How does a nanobody hold a mostly helical surface where oily and aromatic side chains lie among charged and polar ones? Covering nonpolar surface can favor binding, but any polar group stripped of water along the way needs a new partner. That is the problem posed by this target, a bacterial ACB domain-containing protein.

Target sequence: MTDINAQFVQAQEDAKQLPERPGNLTLLRLYALYKQAIDGDVHGDKPGFTDIVGKYKYDAWAALKGTAPDAAKQQYVELIEALKSGTAA

Starting nanobody (VHH): QWQLVESGGGLVQAGGSLRLSCTASGFEVTKLIVGWYRQTAGNEREWVALIPDPDNINYADSVKGRFTISRDNAKNTVYLQMNSLKPEDTAVYYCTAFKLDIRSDSTIQYWGQGTPVTVSS

Folding the sequences together gives this model.
Amino acid sequence: MTDINAQFVQAQEDAKQLPERPGNLTLLRLYALYKQAIDGDVHGDKPGFTDIVGKYKYDAWAALKGTAPDAAKQQYVELIEALKSGTAA
Amino acid sequence: QWQLVESGGGLVQAGGSLRLSCTASGFEVTKLIVGWYRQTAGNEREWVALIPDPDNINYADSVKGRFTISRDNAKNTVYLQMNSLKPEDTAVYYCTAFKLDIRSDSTIQYWGQGTPVTVSS
């Protein structure tokens, strides 16, 4: 039996050993779930067009506003497990 | 060691066309977000086009309908086809590649050395 925090740490380690690098949209979702889990709801200034990748990262995080940190950890763990089993890309 | 090498820049008359190339070495363009920025004198670099994947291409409003970004995976190369060029398109054009880091706010971003484009009236 492990708590969600231990599962979240393990999932981060598992992410390093995935058989294939996830697609860019899936990487944005993993980023967003990580940020929601660690830093909570989106904050700070939204990047503009001069930092378009930062804008994508901010928007992905903002879409998770209101998600509890432990729920974000659970969703992160589930996404990593899906990537490991090949049921997500 | 890895690098991005731009080519195809030059002098062209307004209304003309150029095709810029960005060839990567040391990594696969299919596993990164690749795009083009440009910089005019005295200004910050501005985004032009981005190809996260072939089905999710994005352009700055100022170039929509005139510029097309594409990728040739076999040549590990990204292209920017620039049509109907205007003097306002005069800039140094930079290829860039982004590697997303899911554990940090920073994105590792790599730049080519730039290829100058001058559009004369």

All structures and binding effects here are computed, not measured, and may be mistaken. Each candidate adds a mutation to the template, the best design so far, and is compared with it. Residues are numbered sequentially along each chain, not by an antibody scheme.

The starting design has no reliable placement on the target, so its CDR1 residue Ile33 has no assignable partners. In which bin does p.Ile33Thr belong: stronger binder, weaker binder or no change?

Result: Weaker binder, by prediction, and the template stays. Threonine is smaller and more polar, but this candidate cannot be placed reliably either, so contacts offer no explanation.

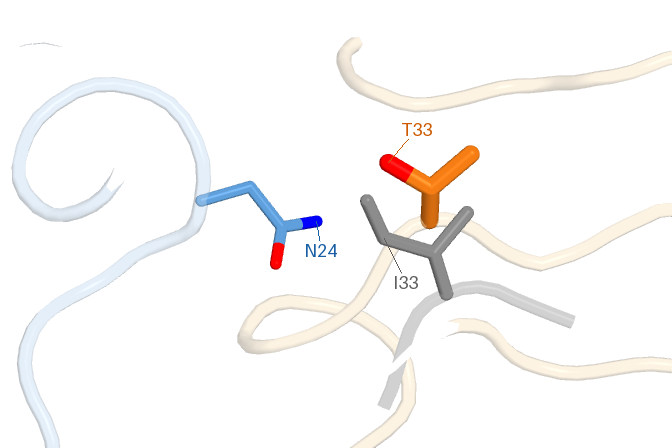
The site of p.Ile33Thr, with the old side chain gray, the new one orange and target Asn24 blue. In every panel, a dashed line is a polar contact in that particular model; the text follows the consensus of the predictions, so the two can differ.

Binder Ser104, in CDR3, likewise has no known partners. Is p.Ser104Glu harmful or helpful?

Result: Neither, the prediction suggests, and serine stays. With the added negative charge, the binder's position remains uncertain.

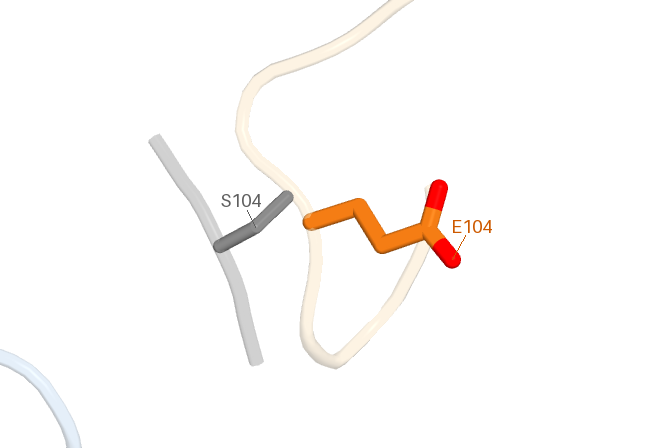
The site of p.Ser104Glu, with no target residue near enough to draw.

The contacts of binder Ile102, in CDR3, are also unresolved. Would p.Ile102Leu compromise the binder's hold on the target?

Result: Unlikely; the predicted hold stays about the same, and the template is unchanged. Leucine is modelled against target Leu27, but rearranging the side chain's branches brings no evident benefit.

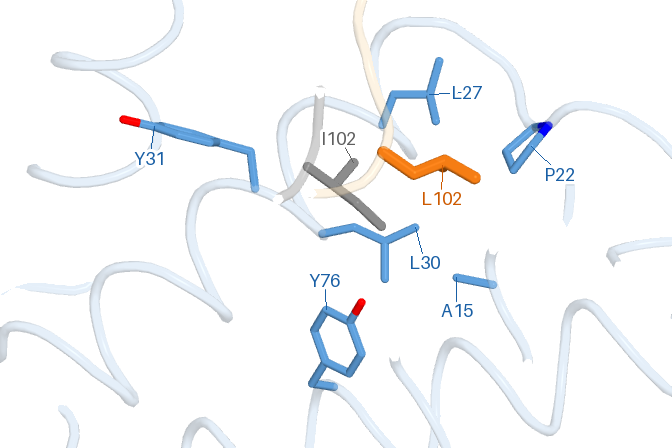
A view of p.Ile102Leu with target residues including Leu27, Leu30 and Tyr31.

The template still carries Ile102, without defined partners. Does p.Ile102Pro give a stronger binder, a weaker binder or no change?

Result: A stronger predicted binder, which becomes the template. Pro102 nestles against target Leu27, Leu30 and Tyr31. Its ring restricts the backbone and may shape CDR3 to suit this nonpolar patch in a way that isoleucine and leucine do not.

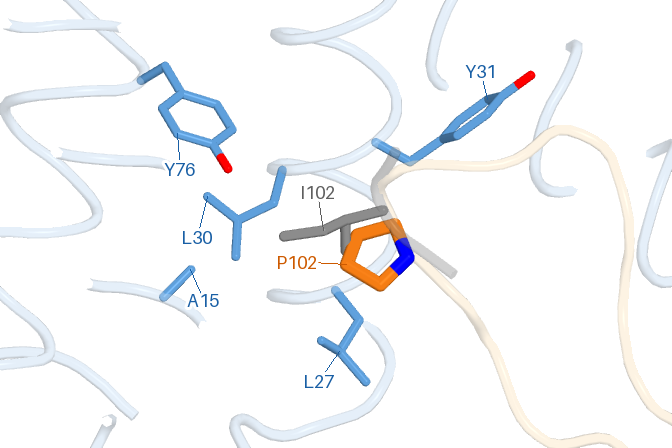
A view of p.Ile102Pro with target Ala15, Leu27, Leu30, Tyr31 and Tyr76.

In this template, Phe98 of CDR3 rests on target Val53. Is p.Phe98Tyr harmful or helpful?

Result: Neither, as computed, so phenylalanine stays. Tyrosine keeps target Val53 and reaches target Ile52, while binder Arg103 meets target Lys16. Either aromatic ring seems adequate for this oily spot.

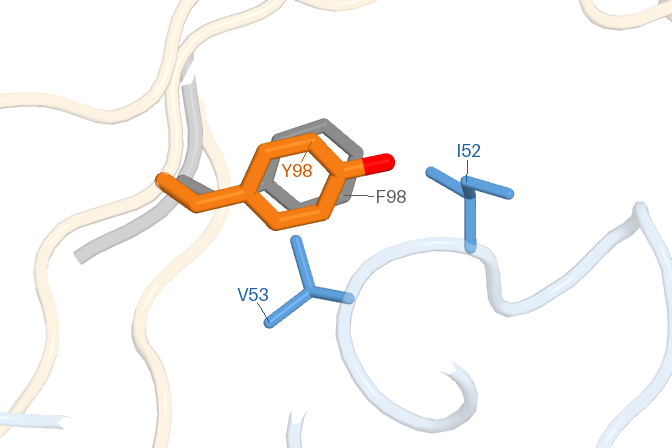
The mutation p.Phe98Tyr beside target Ile52 and Val53.

Would p.Phe98Arg, replacing that same ring on target Val53, compromise the hold?

Result: Yes, the predicted hold weakens, and the candidate is dropped. It has no dependable binding position. A flexible, charged side chain is probably a poor substitute for an aromatic ring against valine.

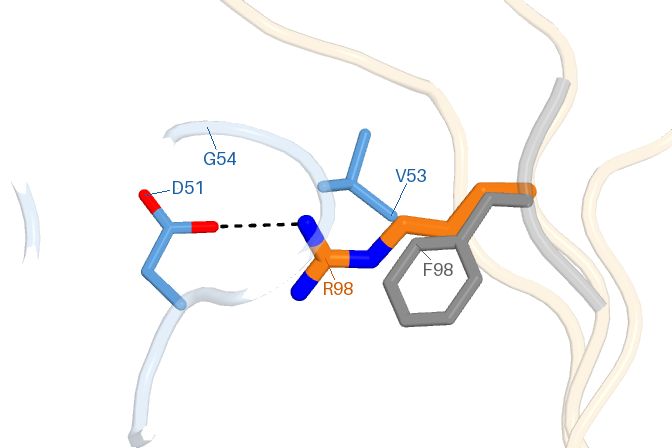
The mutation p.Phe98Arg beside target Asp51, Val53 and Gly54.

Binder Leu32, in CDR1, makes a backbone hydrogen bond to target Asn24. Where does p.Leu32Pro fall: stronger, weaker or unchanged?

Result: Essentially unchanged in the prediction, and not adopted. The bond survives, plausibly because it does not need the leucine side chain. Binder Ile33 gains contact with target Tyr56, while binder Asn56 loses target Leu25.

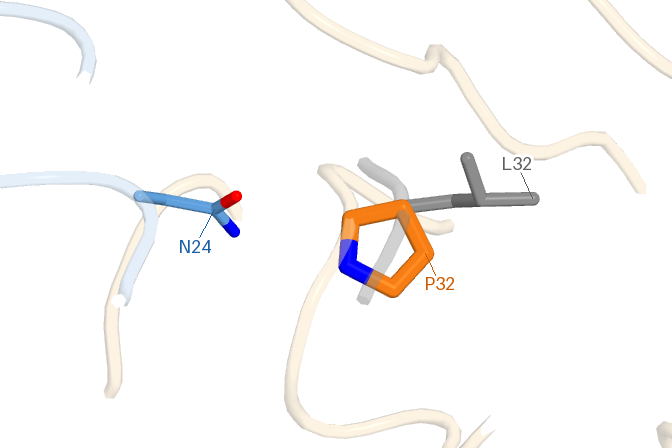
A close-up of p.Leu32Pro with target Asn24.

Binder Leu100, in CDR3, lies against target Asn24, Leu27, Leu28 and Lys57, and its backbone hydrogen-bonds to target Arg21. Is p.Leu100Gln harmful or helpful?

Result: Harmful, by prediction, so leucine stays. The binder can no longer be placed with confidence. Burying a polar amide against the target's leucines likely costs hydration without adequate return.

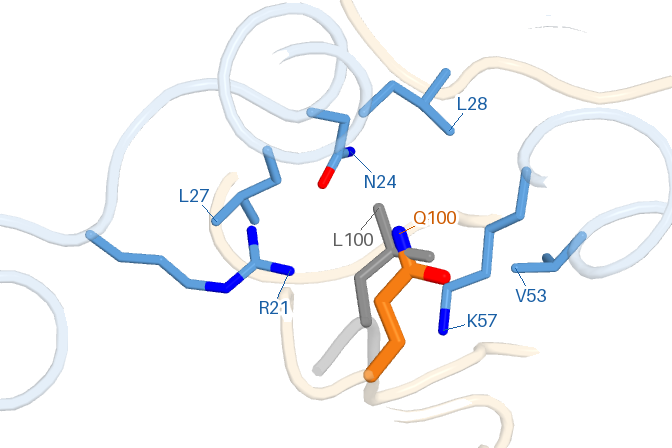
A close-up of p.Leu100Gln with target residues including Arg21, Leu27, Leu28 and Lys57.

Binder Pro52, in CDR2, touches target Tyr56 and makes a backbone hydrogen bond to target Asn24. Would p.Pro52Leu compromise the hold?

Result: Unlikely; the hold is predicted to tighten, and this becomes the template. Leucine keeps the same partners. Binder Arg103 gains target Gln12, while binder Asp53 and Thr107 lose target Leu25 and Val53, respectively. These shifts do not clearly explain the gain.

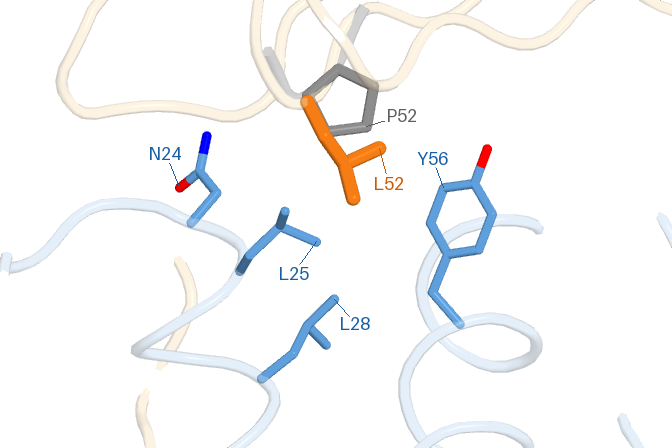
The site of p.Pro52Leu with target Asn24, Leu25, Leu28 and Tyr56.

Binder Asp101, in CDR3, only grazes target Tyr31. Which bin fits p.Asp101Tyr: stronger binder, weaker binder or no change?

Result: No appreciable change is predicted, and aspartate stays. Tyrosine also just brushes Tyr31, suggesting that this side chain matters little. Binder Asp53 regains target Leu25, and the backbones of binder Pro102 and target Tyr31 form a hydrogen bond, without net benefit.

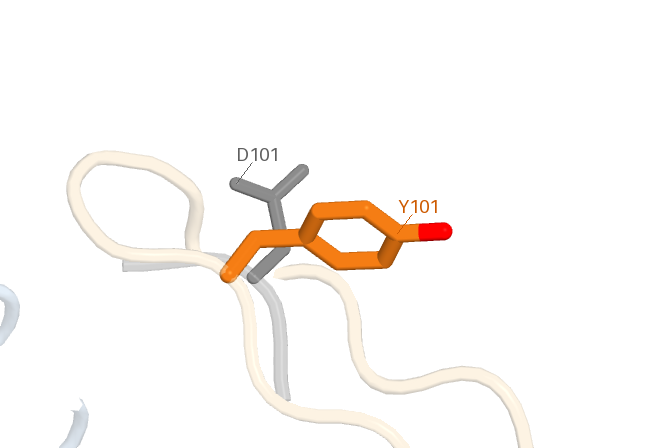
The site of p.Asp101Tyr, with no target residue close enough to show.

Binder Lys99, in CDR3, leans on target Arg21, bringing positive charges together. Is p.Lys99Asn harmful or helpful?

Result: Neither, as modelled, and lysine stays. Asparagine hydrogen-bonds to Arg21. Binder Asp53, Pro102 and Thr107 pick up target Leu25, Tyr31 and Val53, respectively, while binder Arg103 loses target Gln12. Losing lysine's packing may offset the relief from repulsion.

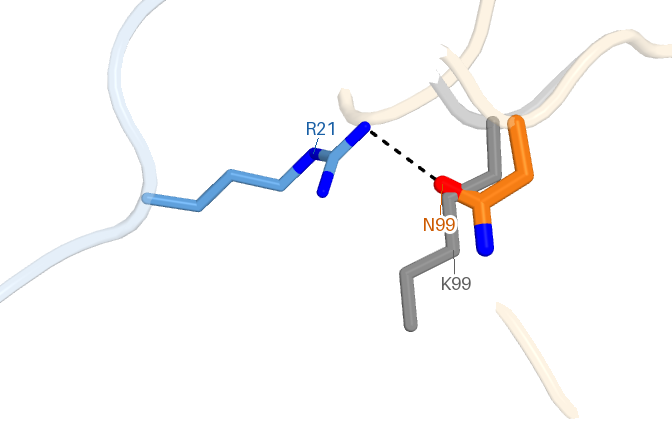
A view of p.Lys99Asn with target Arg21.

Binder Ile33 now sits against target Asn24 and Val53. Would p.Ile33Asp compromise the hold?

Result: Yes, severely in the prediction, and the template stands. No trustworthy placement remains. A carboxylate is probably costly to bury beside valine, and a need for nonpolar bulk would also fit the earlier, less certain threonine result.

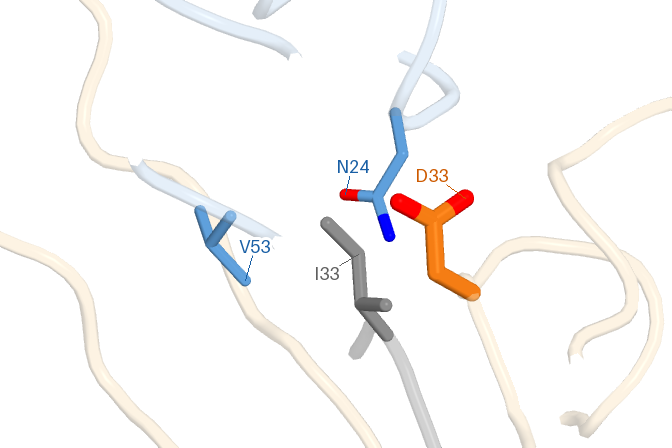
A view of p.Ile33Asp with target Asn24 and Val53.

Binder Arg103, in CDR3, contacts target Gln12 and Tyr34, with its positive charge near target Lys16. Does p.Arg103Thr make the binder stronger, weaker or no different?

Result: Far stronger, by prediction, and it becomes the template. Threonine keeps Gln12 and makes a backbone hydrogen bond to Tyr34, while the backbone of binder Pro102 bonds to target Tyr76. A short, neutral residue likely removes repulsion and lets the loop settle, even though binder Asp105 now approaches the similarly charged target Asp39.

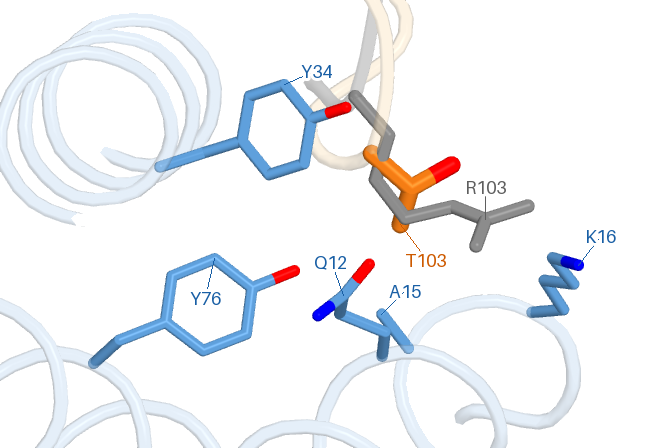
The mutation p.Arg103Thr among target Gln12, Ala15, Lys16, Tyr34 and Tyr76.

Besides bonding to target Tyr76, binder Pro102 presses against target Leu27 and Leu30. Is the reversion p.Pro102Ile harmful or helpful?

Result: Very harmful, as computed, so proline stays. Isoleucine touches target Ala15 and Leu27 but loses Leu30 and the Tyr76 bond, and binder Thr103 loses its bond to target Tyr34. Binder Leu52 reaching target Leu28 and binder Asp105 leaving target Asp39 do not compensate. Proline probably organizes the neighboring backbone.

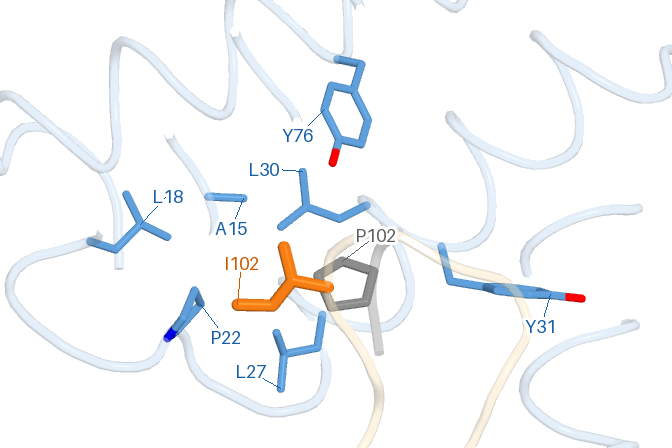
The mutation p.Pro102Ile among target residues including Ala15, Leu27, Leu30 and Tyr76.

Binder Leu52 still meets target Tyr56 and bonds through its backbone to target Asn24. Would reverting it with p.Leu52Pro compromise the hold?

Result: Yes, the expected hold loosens, and leucine stays. Proline keeps those partners, but binder Ile33 loses target Val53. A larger, less constrained residue may help seat the adjacent loop.

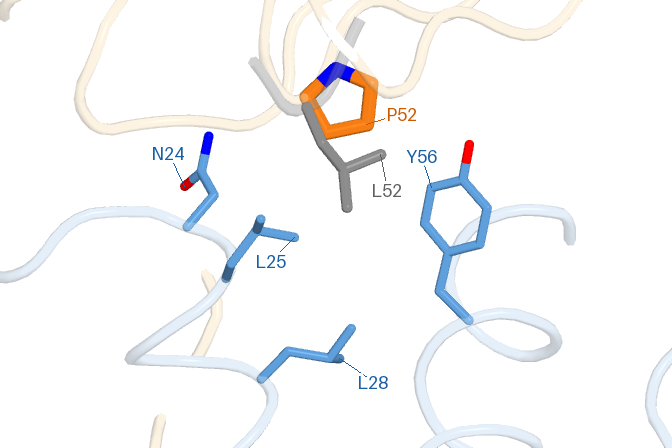
A close-up of p.Leu52Pro with target Asn24, Leu25, Leu28 and Tyr56.

Starting from the same contacts with target Asn24 and Tyr56, where does p.Leu52Ile belong: stronger binder, weaker binder or no change?

Result: Stronger binder, as predicted, and the new template. Isoleucine keeps those contacts and adds target Leu25. The binder's framework Tyr37 now lies against target Thr50 and Ile52, hydrogen-bonding to the latter's backbone. Branching nearer the main chain may fit this surface better and bring the framework into reach.

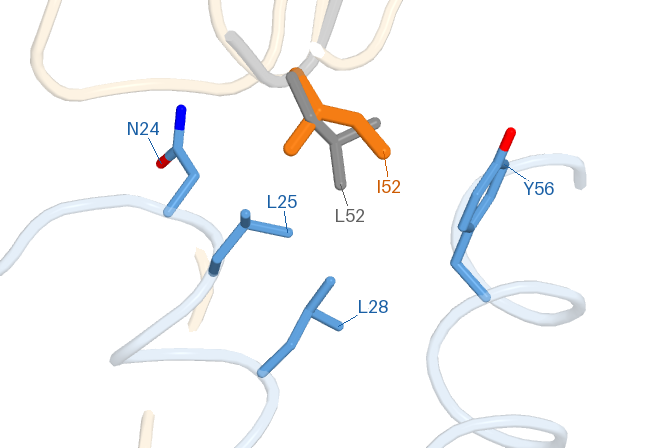
A close-up of p.Leu52Ile with target Asn24, Leu25, Leu28 and Tyr56.

Binder Ser104 now makes only glancing contact with target Tyr31 and Tyr34. Is p.Ser104Tyr harmful or helpful?

Result: Very harmful in the prediction, so serine stays. Tyrosine merely skims target Lys16. Binder Phe98 gains target Ile52, but binder Leu100 loses target Lys57, and binder Pro102 loses target Leu30 and its bond to Tyr76. The bulky ring probably unseats CDR3. Glutamate's neutral result here comes from a design with no settled interface to disturb.

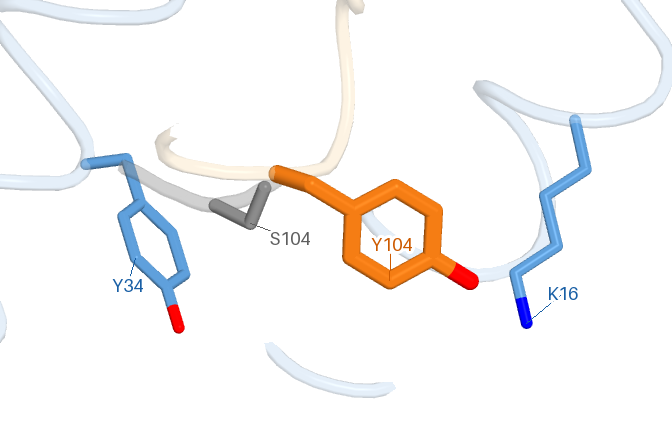
The site of p.Ser104Tyr with target Lys16 and Tyr34.

The best design overall carries p.Pro52Ile, p.Ile102Pro and p.Arg103Thr. It is predicted to bind far better than the start, with a confidently modelled interface.

Its sequence: QWQLVESGGGLVQAGGSLRLSCTASGFEVTKLIVGWYRQTAGNEREWVALIIDPDNINYADSVKGRFTISRDNAKNTVYLQMNSLKPEDTAVYYCTAFKLDPTSDSTIQYWGQGTPVTVSS

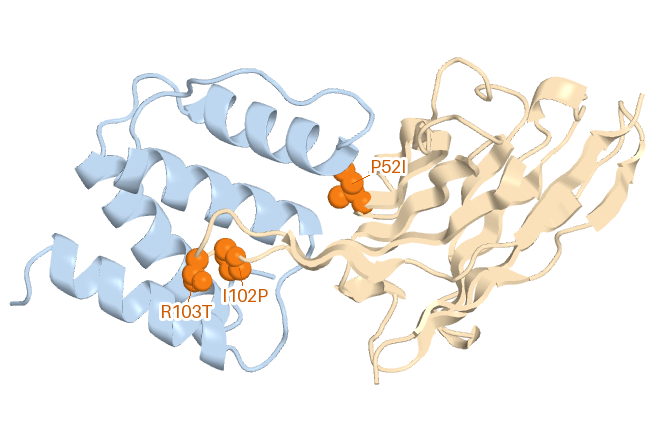
The whole final complex, with the target pale blue, the binder pale orange and side chains that differ from the start as orange spheres.

What, then, does this target want from a binder? The predictions favor a nonpolar center: binder Leu100 and Pro102 over target Leu27, Leu28 and Leu30, an aromatic residue at binder position 98 against target Val53, and binder Ile33 beside target Asn24. At binder position 52 they prefer isoleucine to leucine, and leucine to proline. In CDR3 they favor proline followed by small, neutral Thr103 and Ser104, with backbone hydrogen bonds to target Tyr76 and Tyr34.

Other modelled contacts are untested by mutation: framework Tyr37 and Trp47 cover target Ile52, and binder Asp105 forms a salt bridge with target Lys35. Binder positions 32, 99 and 101 tolerate the substitutions tried. The predictions argue against polar or charged replacements for binder Ile33 and Leu100, arginine at 98 or 103, a bulky ring at 104, and giving up the proline at 102.